# A nanobody on the loops and helices of L-dopachrome isomerase

The surface this nanobody covers is a patchwork of loops and the edges of two helices, with greasy side chains, exposed backbone and scattered charges. It belongs to L-dopachrome isomerase from a Verrucomicrobiales bacterium. The structures and outcomes below are a model's predictions, plausible but untested by experiment.

Target: MPLLKIQVSEEVSSEKVEVLLERGTDLVVDLMGKPRGVVQVVVEPGMAMAFGGEAGNSALVELRSLGLPEDMARELSAGICGMLEGELGVPAERVFINFFDFPRPMWGWDGKTFG

Starting nanobody: DVQLVESGGGLVQAGGSLRLSCAASGFTLSDYDMYWGRQAPGKGREWVSGIFAGSDITAYASSVKGRFTISRDNAKNTLYLQMNNLKPEDTALYYCVKDNLGDFGTTVSYGNLYYWGQGTQVTVSS

Modelled complex:
């Protein structure tokens, strides 16, 4: 049950947002092996953002999951940065990614929790 | 030792039905997220359906939703996939999959996230 949330500094066309939603879903399914039906991706373009005190093309990414081994987080970091550079030209050095490993009782879906 | 043994595959005409079984041993099936996956000839593995630990929450790939039903029998430690209205594109090797990611904080690494059974062949003739 992963949630991938992507905030980017630059405005992004609605067409490119749809590409990112699809590519982000594919990335998570491919690298994490989680069922596609429980993957959520959120894209927020045009965010006021500074990295290293500088405005400009940058991103903040959060990946929340039930179970997230450190080896998987390393692979996800590389994959997420590759996607953002390929689709939006965001330099990997201007991307922070936070990984969150949740206990099952703290994740709600369908009016229930997974715990 | 963990074992997953799939059965119930076979040859069936389009529009027909099959029920796949996955007998689990070495762990309590209801404590883990369990999936059915499949691999069609010449294609990559595809997630089909999932049933989640400690709940009756289920999820399906859009291509099978409304036709396939995942279930489990905790007394028999067995996972099922009821497949109705089968189509030639459902032809694949079907796998039972155990998701180890529910084991927090200790022994799960990227190299042992999932345990896959040997698979059972489903062939749907037109």
């Amino acid at each position: 049950m992963p949630l991938l949330k992507i905030q980017v500094s630059e405005e992004v066309s609605s067409e490119k947002v749809e590409v990112l939603l699809e590519r982000g879903t594919d990335l998570v399914v491919d690298l994490m092996g989680k069922p596609r039906g429980v993957v959520q991706v959120v894209v927020e373009p045009g965010m006021a953002m500074a990295f290293g005190g500088e405005a400009g093309n940058s991103a903040l990414v959060e990946l929340r999951s039930l179970g997230l081994p450190e080896d998987m987080a390393r692979e996800l970091s590389a994959g997420i940065c590759g996607m953002l550079e390929g689709e939006l030209g965001v330099p990997a050095e201007r991307v922070f990614i936070n990984f969150f490993d949740f206990p099952r009782p703290m994740w709600g879906w369908d009016g229930k929790t997974f715990g | 030792d963990v074992q997953l043994v799939e059965s119930g595959g076979g040859l069936v005409q389009a529009g027909g039905s099959l029920r796949l079984s996955c007998a689990a041993s070495g762990f309590t099936l209801s404590d883990y997220d369990m999936y059915w996956g499949r691999q069609a000839p010449g294609k990559g593995r595809e997630w089909v359906s999932g049933i989640f630990a400690g709940s009756d929450i289920t999820a399906y790939a859009s291509s099978v939703k409304g036709r396939f039903t995942i279930s489990r029998d905790n007394a028999k430690n067995t996972l099922y996939l009821q497949m109705n209205n089968l189509k030639p594109e459902d032809t694949a090797l079907y796998y039972c999959v155990k998701d180890n990611l529910g084991d927090f904080g200790t022994t799960v690494s990227y190299g042992n996230l999932y345990y896959w059974g040997q698979g059972t062949q489903v062939t749907v003739s037109s």

Residues are numbered sequentially along each chain, without an antibody numbering scheme. Substitutions are always in the binder, and each variant is built on, and compared with, the best design so far.

## The aromatic patch, the central loop and the helices

Q: Binder Ile57, in CDR2, rests against the target's Trp109, Lys112 and Phe114, while Asp99, in CDR3, forms a salt bridge with target Lys34. What does I57L/D99Y do?

A: The variant is expected to be a stronger binder, and both substitutions carry forward. Leu57 keeps the same neighbors. Tyr99 lies along target Gly33 and Lys34 and takes over a hydrogen bond to the Met32 backbone from binder Tyr114. Covering this loop may be worth more than an exposed salt bridge, though neither substitution is tested alone.

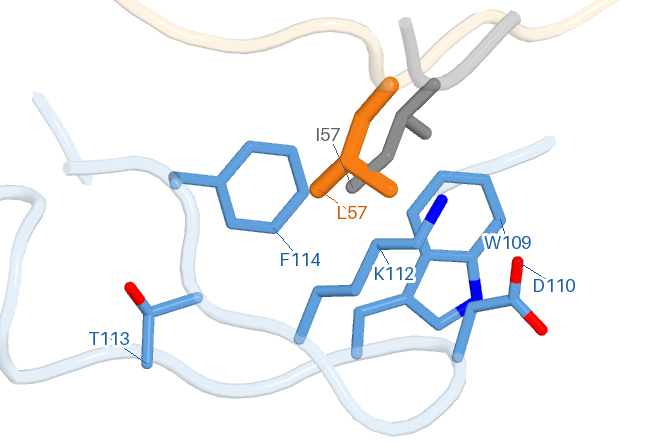
I57L beside target Trp109, Lys112 and Phe114, with the old side chain gray, the new one orange and target residues blue. Throughout, dashed lines are the polar contacts of just the one model drawn; some don't hold up in repeat predictions, and the text doesn't count them.

Q: In CDR3, Phe104 touches target Asp101, Phe102 and Pro103. Binder Tyr110 meets the target's Asp71, Met72 and Glu75 and hydrogen-bonds to the Leu31 backbone. How does F104G/Y110F fare?

A: Predicted binding is about the same, so the best design so far stays. Gly104 has no steady contact, and Phe110 keeps to the Asp71 helix but loses the bond to Leu31. Neither that bond nor the ring at 104 appears essential.

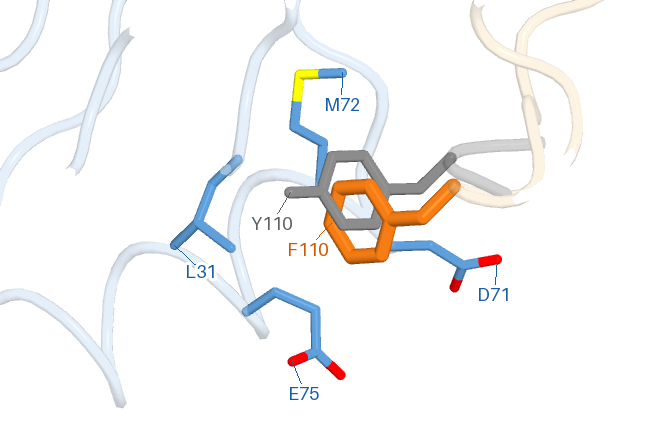
Y110F near target Leu31, Asp71, Met72 and Glu75, with the old binder laid onto the new pose.

Q: Binder Asp33, in CDR1, makes a salt bridge with target Arg104, and Leu113, in CDR3, touches target Met72. What follows from D33S/L113F?

A: The modelled interface deteriorates sharply. Phe113 reaches more of the target, from Leu31 to Gly33, but Ser33 has no lasting partner. Losing the salt bridge is a plausible cause, although the bulkier ring could also contribute.

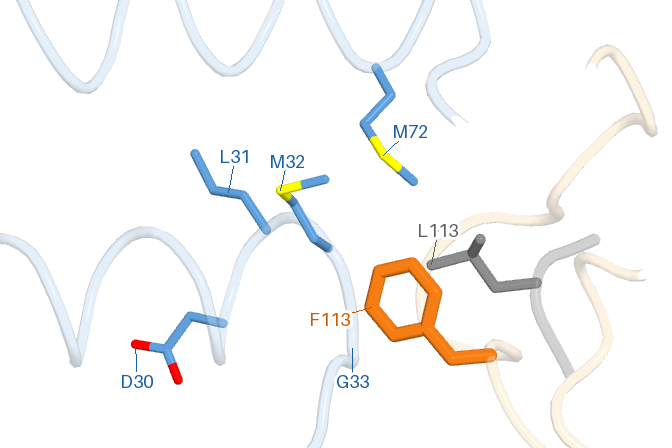
L113F among target Leu31, Met32, Gly33 and Met72.

Q: Binder Leu57 sits by the target's Trp109 and Phe114, and Tyr99 covers target Gly33 and Lys34. What happens with L57Q/Y99H?

A: This variant is far less likely to bind, by the model, which cannot place it reliably. With no trustworthy contacts to read, one can only infer that a polar glutamine and a smaller ring may suit these largely nonpolar contacts poorly.

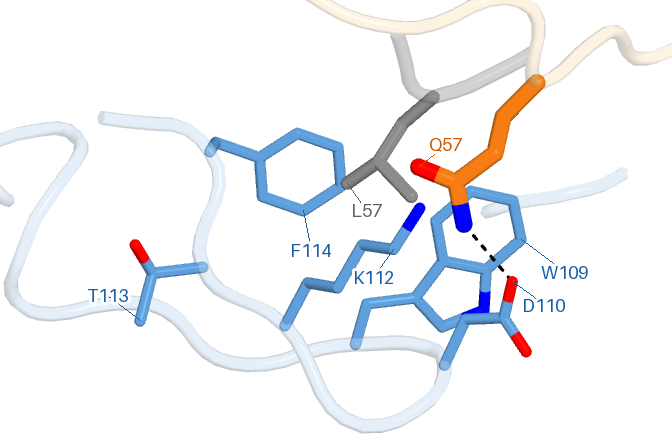
L57Q with target Trp109, Lys112 and Phe114.

Q: Binder Tyr110 spans target Leu31 and the Asp71 helix, while Tyr114, also in CDR3, leans on target Gly33 and hydrogen-bonds to its backbone. What about Y110P/Y114N?

A: The pair is predicted to strengthen binding and joins the best design so far. Pro110 only grazes target Asp30 and Glu75, and Asn114 keeps the Gly33 bond. Elsewhere, binder Leu113 gains target Met32 and Ala59 gains Trp109, while a few other contacts fade. Proline might stiffen CDR3 helpfully, but the contacts offer no clear explanation.

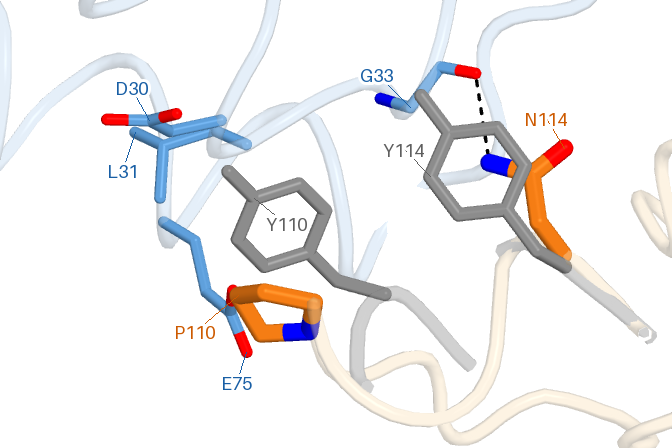
Y110P/Y114N near target Asp30, Leu31, Gly33 and Glu75, with the old binder laid onto the new pose.

## Around the target's Pro35, Arg104 and C-terminus

Q: Binder Tyr35, in CDR1, lies against target Pro35, and Leu57 meets target Trp109, Lys112 and Phe114. Where does Y35V/L57F lead?

A: A much weaker binder is expected, and no dependable binding arrangement emerges. Aromatic rings often stack well on proline, which valine cannot imitate. Phenylalanine may also be too large for position 57.

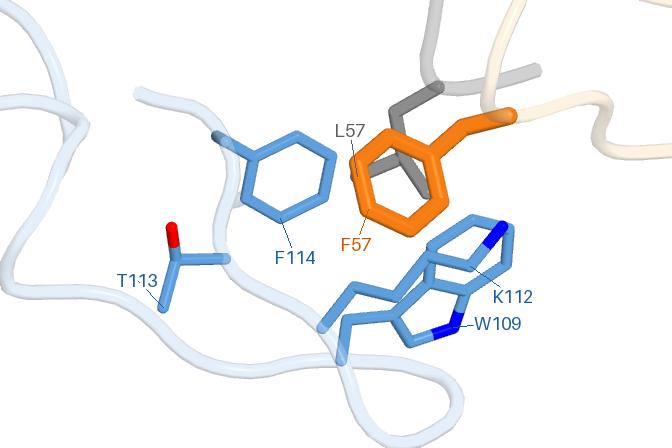
L57F with target Trp109, Lys112, Thr113 and Phe114.

Q: Binder Asp33 pairs with target Arg104, and Phe52, in CDR2, contacts target Met1 and Phe114. What is the effect of D33W/F52W?

A: By the model, binding becomes far less likely, and the nanobody's position is uncertain. Tryptophan cannot replace the charge that faces Arg104, and two large rings might crowd this region.

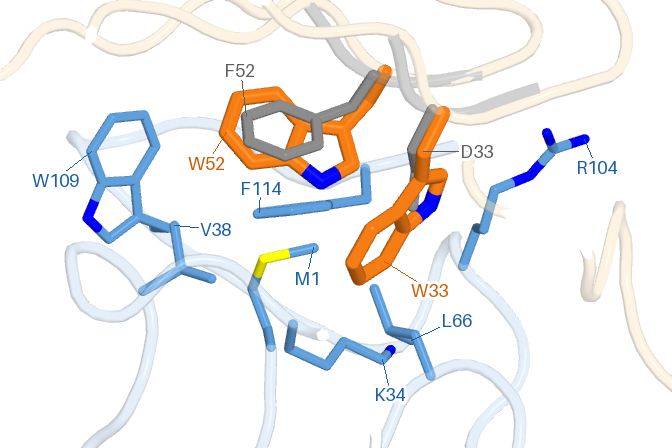
D33W/F52W amid target Met1, Val38, Arg104, Trp109 and Phe114.

Q: Ser55, in CDR2, just brushes target Phe114, while binder Tyr99 hydrogen-bonds to the target's Met32 backbone. How does S55R/Y99E compare?

A: It is predicted to weaken binding. Arg55 bonds to the backbone of target Gly115, and Glu99 restores a salt bridge with Lys34 but loses Met32 and Gly33. As with the original aspartate, charge pairing seems a poor trade for tyrosine's contacts, though Arg55 may share the cost.

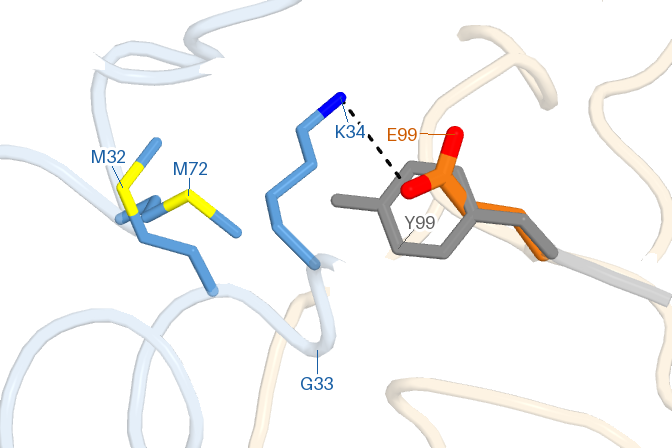
Y99E beside target Met32, Gly33, Lys34 and Met72.

## The Met72 region and its neighbors across the interface

Q: Two CDR3 leucines share target Met72, with Leu101 also touching target Gly67 and Pro69, and Leu113 touching Met32 and Gly33. What does L101Y/L113V change?

A: The modelled interface deteriorates. Tyr101 trades target Met72 for Leu66, and the shorter Val113 retains only Met72. Leucine's size may be what lets these positions cover the two methionines.

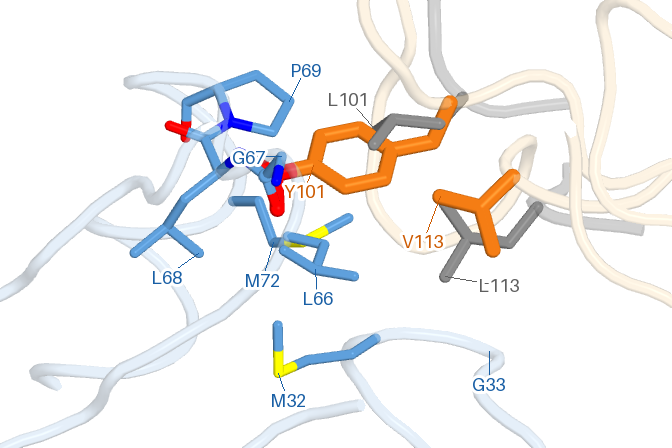
L101Y/L113V among target Met32, Gly33, Leu66, Gly67, Pro69 and Met72.

Q: Binder Asp33 holds target Arg104, and Leu57 nestles against target Trp109, Lys112 and Phe114. What comes of D33Y/L57K?

A: The result is expected to be a weaker binder, and it docks differently. Tyr33 touches target Pro35 and Val38, while Lys57 keeps Trp109 and forms a salt bridge with Asp110. These new contacts apparently fail to repay the loss of Arg104 and Phe114 at the two positions.

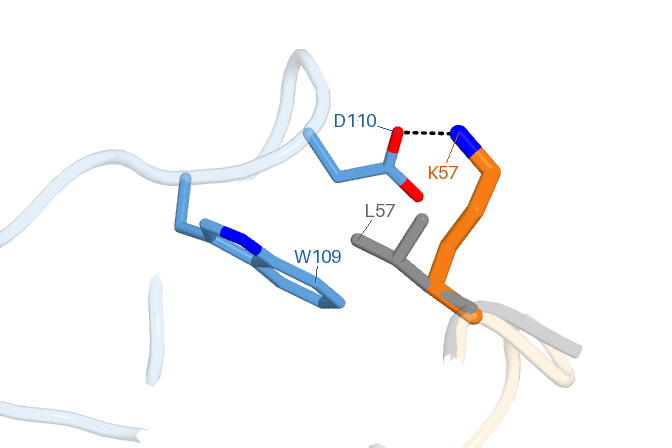
L57K with target Trp109 and Asp110, with the old binder laid onto the new pose.

Q: Binder Tyr99 and Leu113 both contact the target's Met32 and Gly33. How does the model judge Y99L/L113T?

A: It predicts greatly weakened binding and settles on no convincing pose. Leucine has no hydroxyl to offer the target's backbone, and threonine is shorter and more polar than leucine, so the grip on this stretch may loosen from both sides.

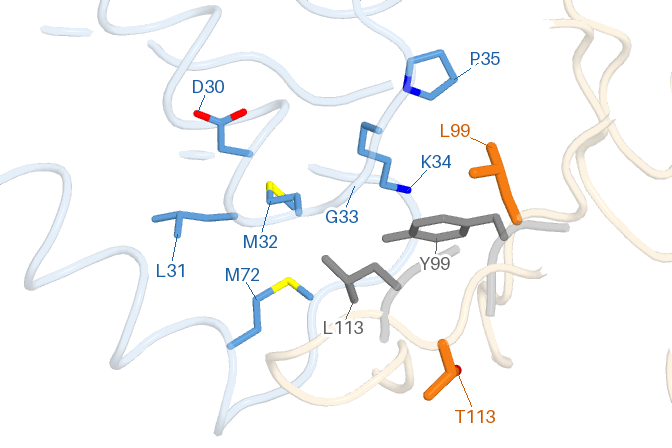
Y99L/L113T near target Met32, Gly33, Lys34 and Met72.

## The central loop and its flanks

Q: Binder Tyr35 rests on target Pro35, whereas Thr107, in CDR3, has no consistent target contact. What does Y35L/T107G bring?

A: The modelled interface deteriorates badly. Leu35 still touches Pro35 and Gly107 stays unengaged, but binder Leu113 and Asn114 both lose target Gly33. Either the missing ring or a more flexible CDR3 could be responsible.

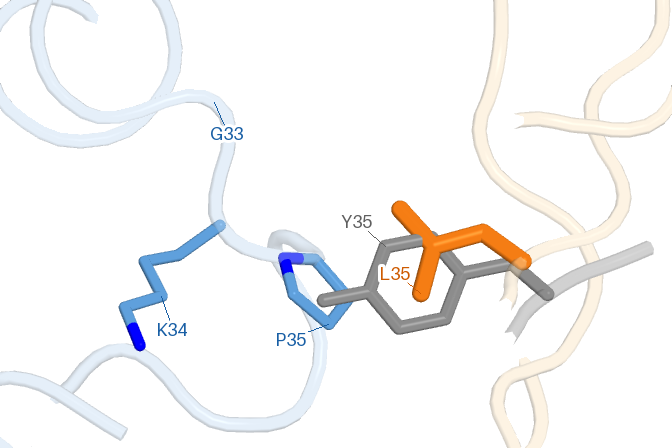
Y35L beside target Gly33, Lys34 and Pro35.

Q: With binder Tyr35 on target Pro35, and Phe52 against target Met1 and Phe114, what happens under Y35M/F52W?

A: The variant is much less likely to bind, by the model, and its pose shifts. Met35 keeps Pro35, and Trp52 adds target Val38 and Trp109. However, binder Tyr99 loses its bond to Met32, and Leu101 leaves Gly67 and Pro69. Extra contact in one place seems to come at the expense of CDR3's fit.

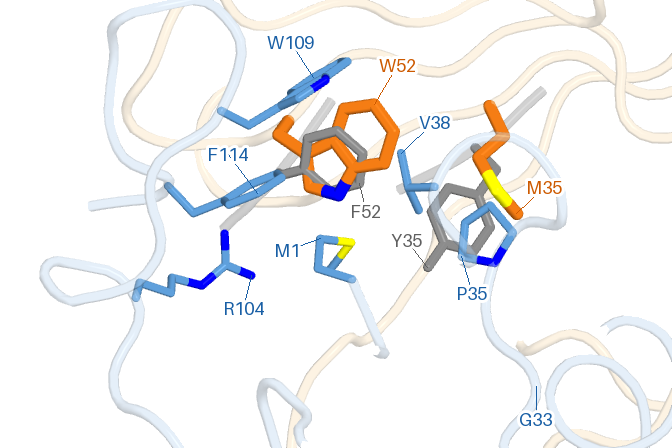
Y35M/F52W among target Met1, Pro35, Val38, Trp109 and Phe114.

Q: Binder Tyr35 covers target Pro35, and Leu57 adjoins target Trp109 and Phe114. What is the forecast for Y35R/L57F?

A: Binding is predicted to weaken severely, with no credible placement on the target. Arginine would bring positive charge near target Lys34, but L57F also appeared in an earlier steep decline, so the blame cannot be assigned.

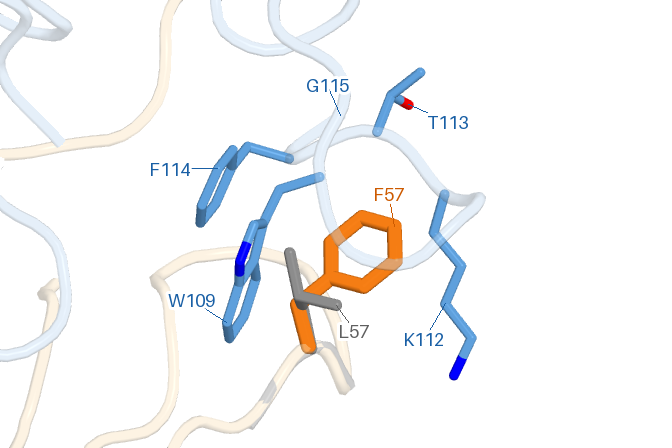
L57F near target Trp109, Lys112 and Phe114, with the variant laid onto the earlier design's pose.

Q: Binder Ser55 skims target Phe114, and Tyr99 runs alongside target Gly33 and Lys34. How does S55W/Y99R turn out?

A: It is expected to be a far weaker binder. Trp55 bonds to the backbone of target Gly115, and Arg99 to those of Met32 and Gly33. Yet Arg99 also sits close to the positively charged Lys34. That repulsion, or the bulk at 55, may outweigh the hydrogen bonds.

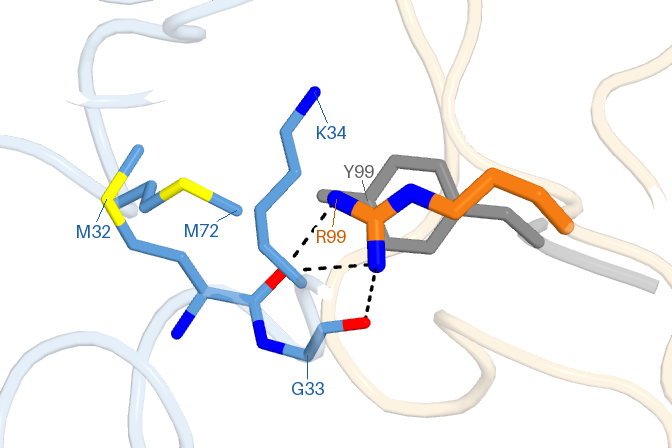
Y99R beside target Met32, Gly33, Lys34 and Met72.

Q: Binder Tyr35 meets target Pro35, and Leu101 meets target Gly67, Pro69 and Met72. What does Y35E/L101I do?

A: The model finds binding far less likely and yields no reliable complex. Glutamate is probably a poor partner for a nonpolar proline ring, and isoleucine's branching close to the backbone could also disturb the fit.

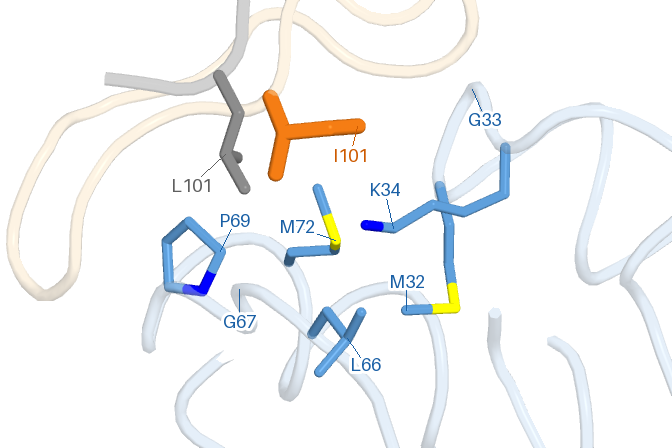
L101I among target Lys34, Gly67, Pro69 and Met72.

## The edges of the interface

Q: Binder Ser55 makes only glancing contact with target Phe114, and Thr107 has no steady partner. What follows from S55N/T107Y?

A: The modelled interface improves, and both substitutions are kept. Asn55 hydrogen-bonds to the backbone of target Thr113 and touches Phe114 and Gly115. Tyr107 covers target Pro69, Asp71 and Met72 and hydrogen-bonds to Glu75, occupying much of the helix surface that Tyr110 once touched. Binder Ala53 also gains a backbone hydrogen bond to Arg104. Both new side chains look useful, though their shares cannot be separated.

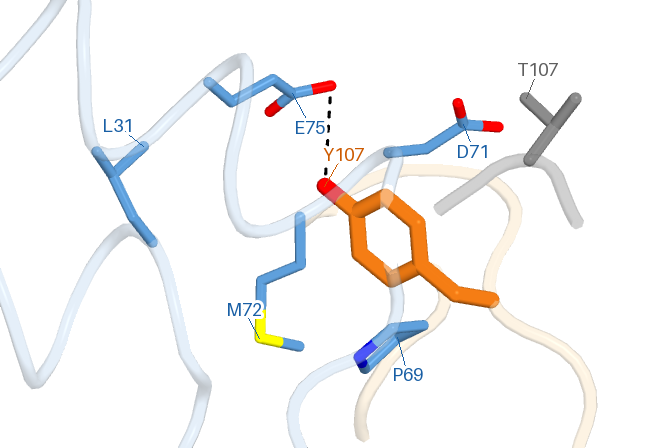
T107Y against target Pro69, Asp71, Met72 and Glu75, with the old binder laid onto the new pose.

## What this target wants from a binder

The best design overall carries S55N/I57L/D99Y/T107Y/Y110P/Y114N. It is expected to be a much stronger binder than the starting nanobody, although confidence in its modelled interface is only moderate.

Final nanobody: DVQLVESGGGLVQAGGSLRLSCAASGFTLSDYDMYWGRQAPGKGREWVSGIFAGNDLTAYASSVKGRFTISRDNAKNTLYLQMNNLKPEDTALYYCVKYNLGDFGTYVSPGNLNYWGQGTQVTVSS

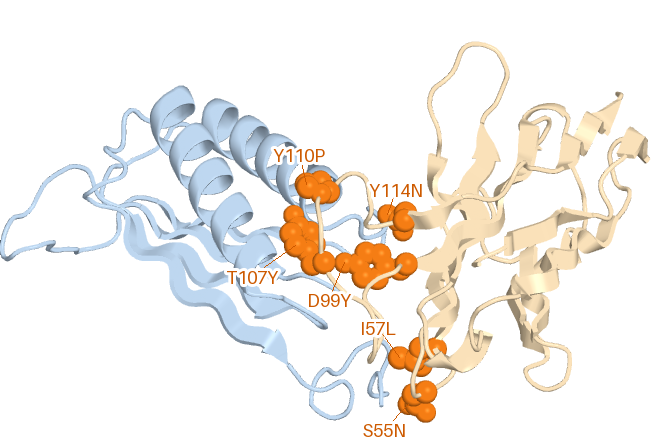
The whole final complex, with the target pale blue, the binder pale orange and side chains that differ from the start as orange spheres.

Because substitutions come in pairs, preferences at single positions are inferences. In CDR1, the predictions favor an acidic binder Asp33 facing target Arg104 and an aromatic Tyr35 on target Pro35. In CDR2, they favor Phe52 and a medium-sized aliphatic Leu57 around the target's Phe114, with a compact, polar Asn55 reaching the nearby backbone.

In CDR3, they favor Tyr99 along target Met32 to Lys34, leucines at 101 and 113 against Met72, and Tyr107 on the helix bearing Glu75. Binder positions 110 and 114 do not seem to need rings, and proline and asparagine serve well together there.

The predictions argue against removing the binder's Asp33 or Tyr35, enlarging 52, making 57 polar or aromatic, putting a charge at 99, or shortening 113. Extra contacts and salt bridges appear to count for little when they displace the ones that hold the nanobody in position.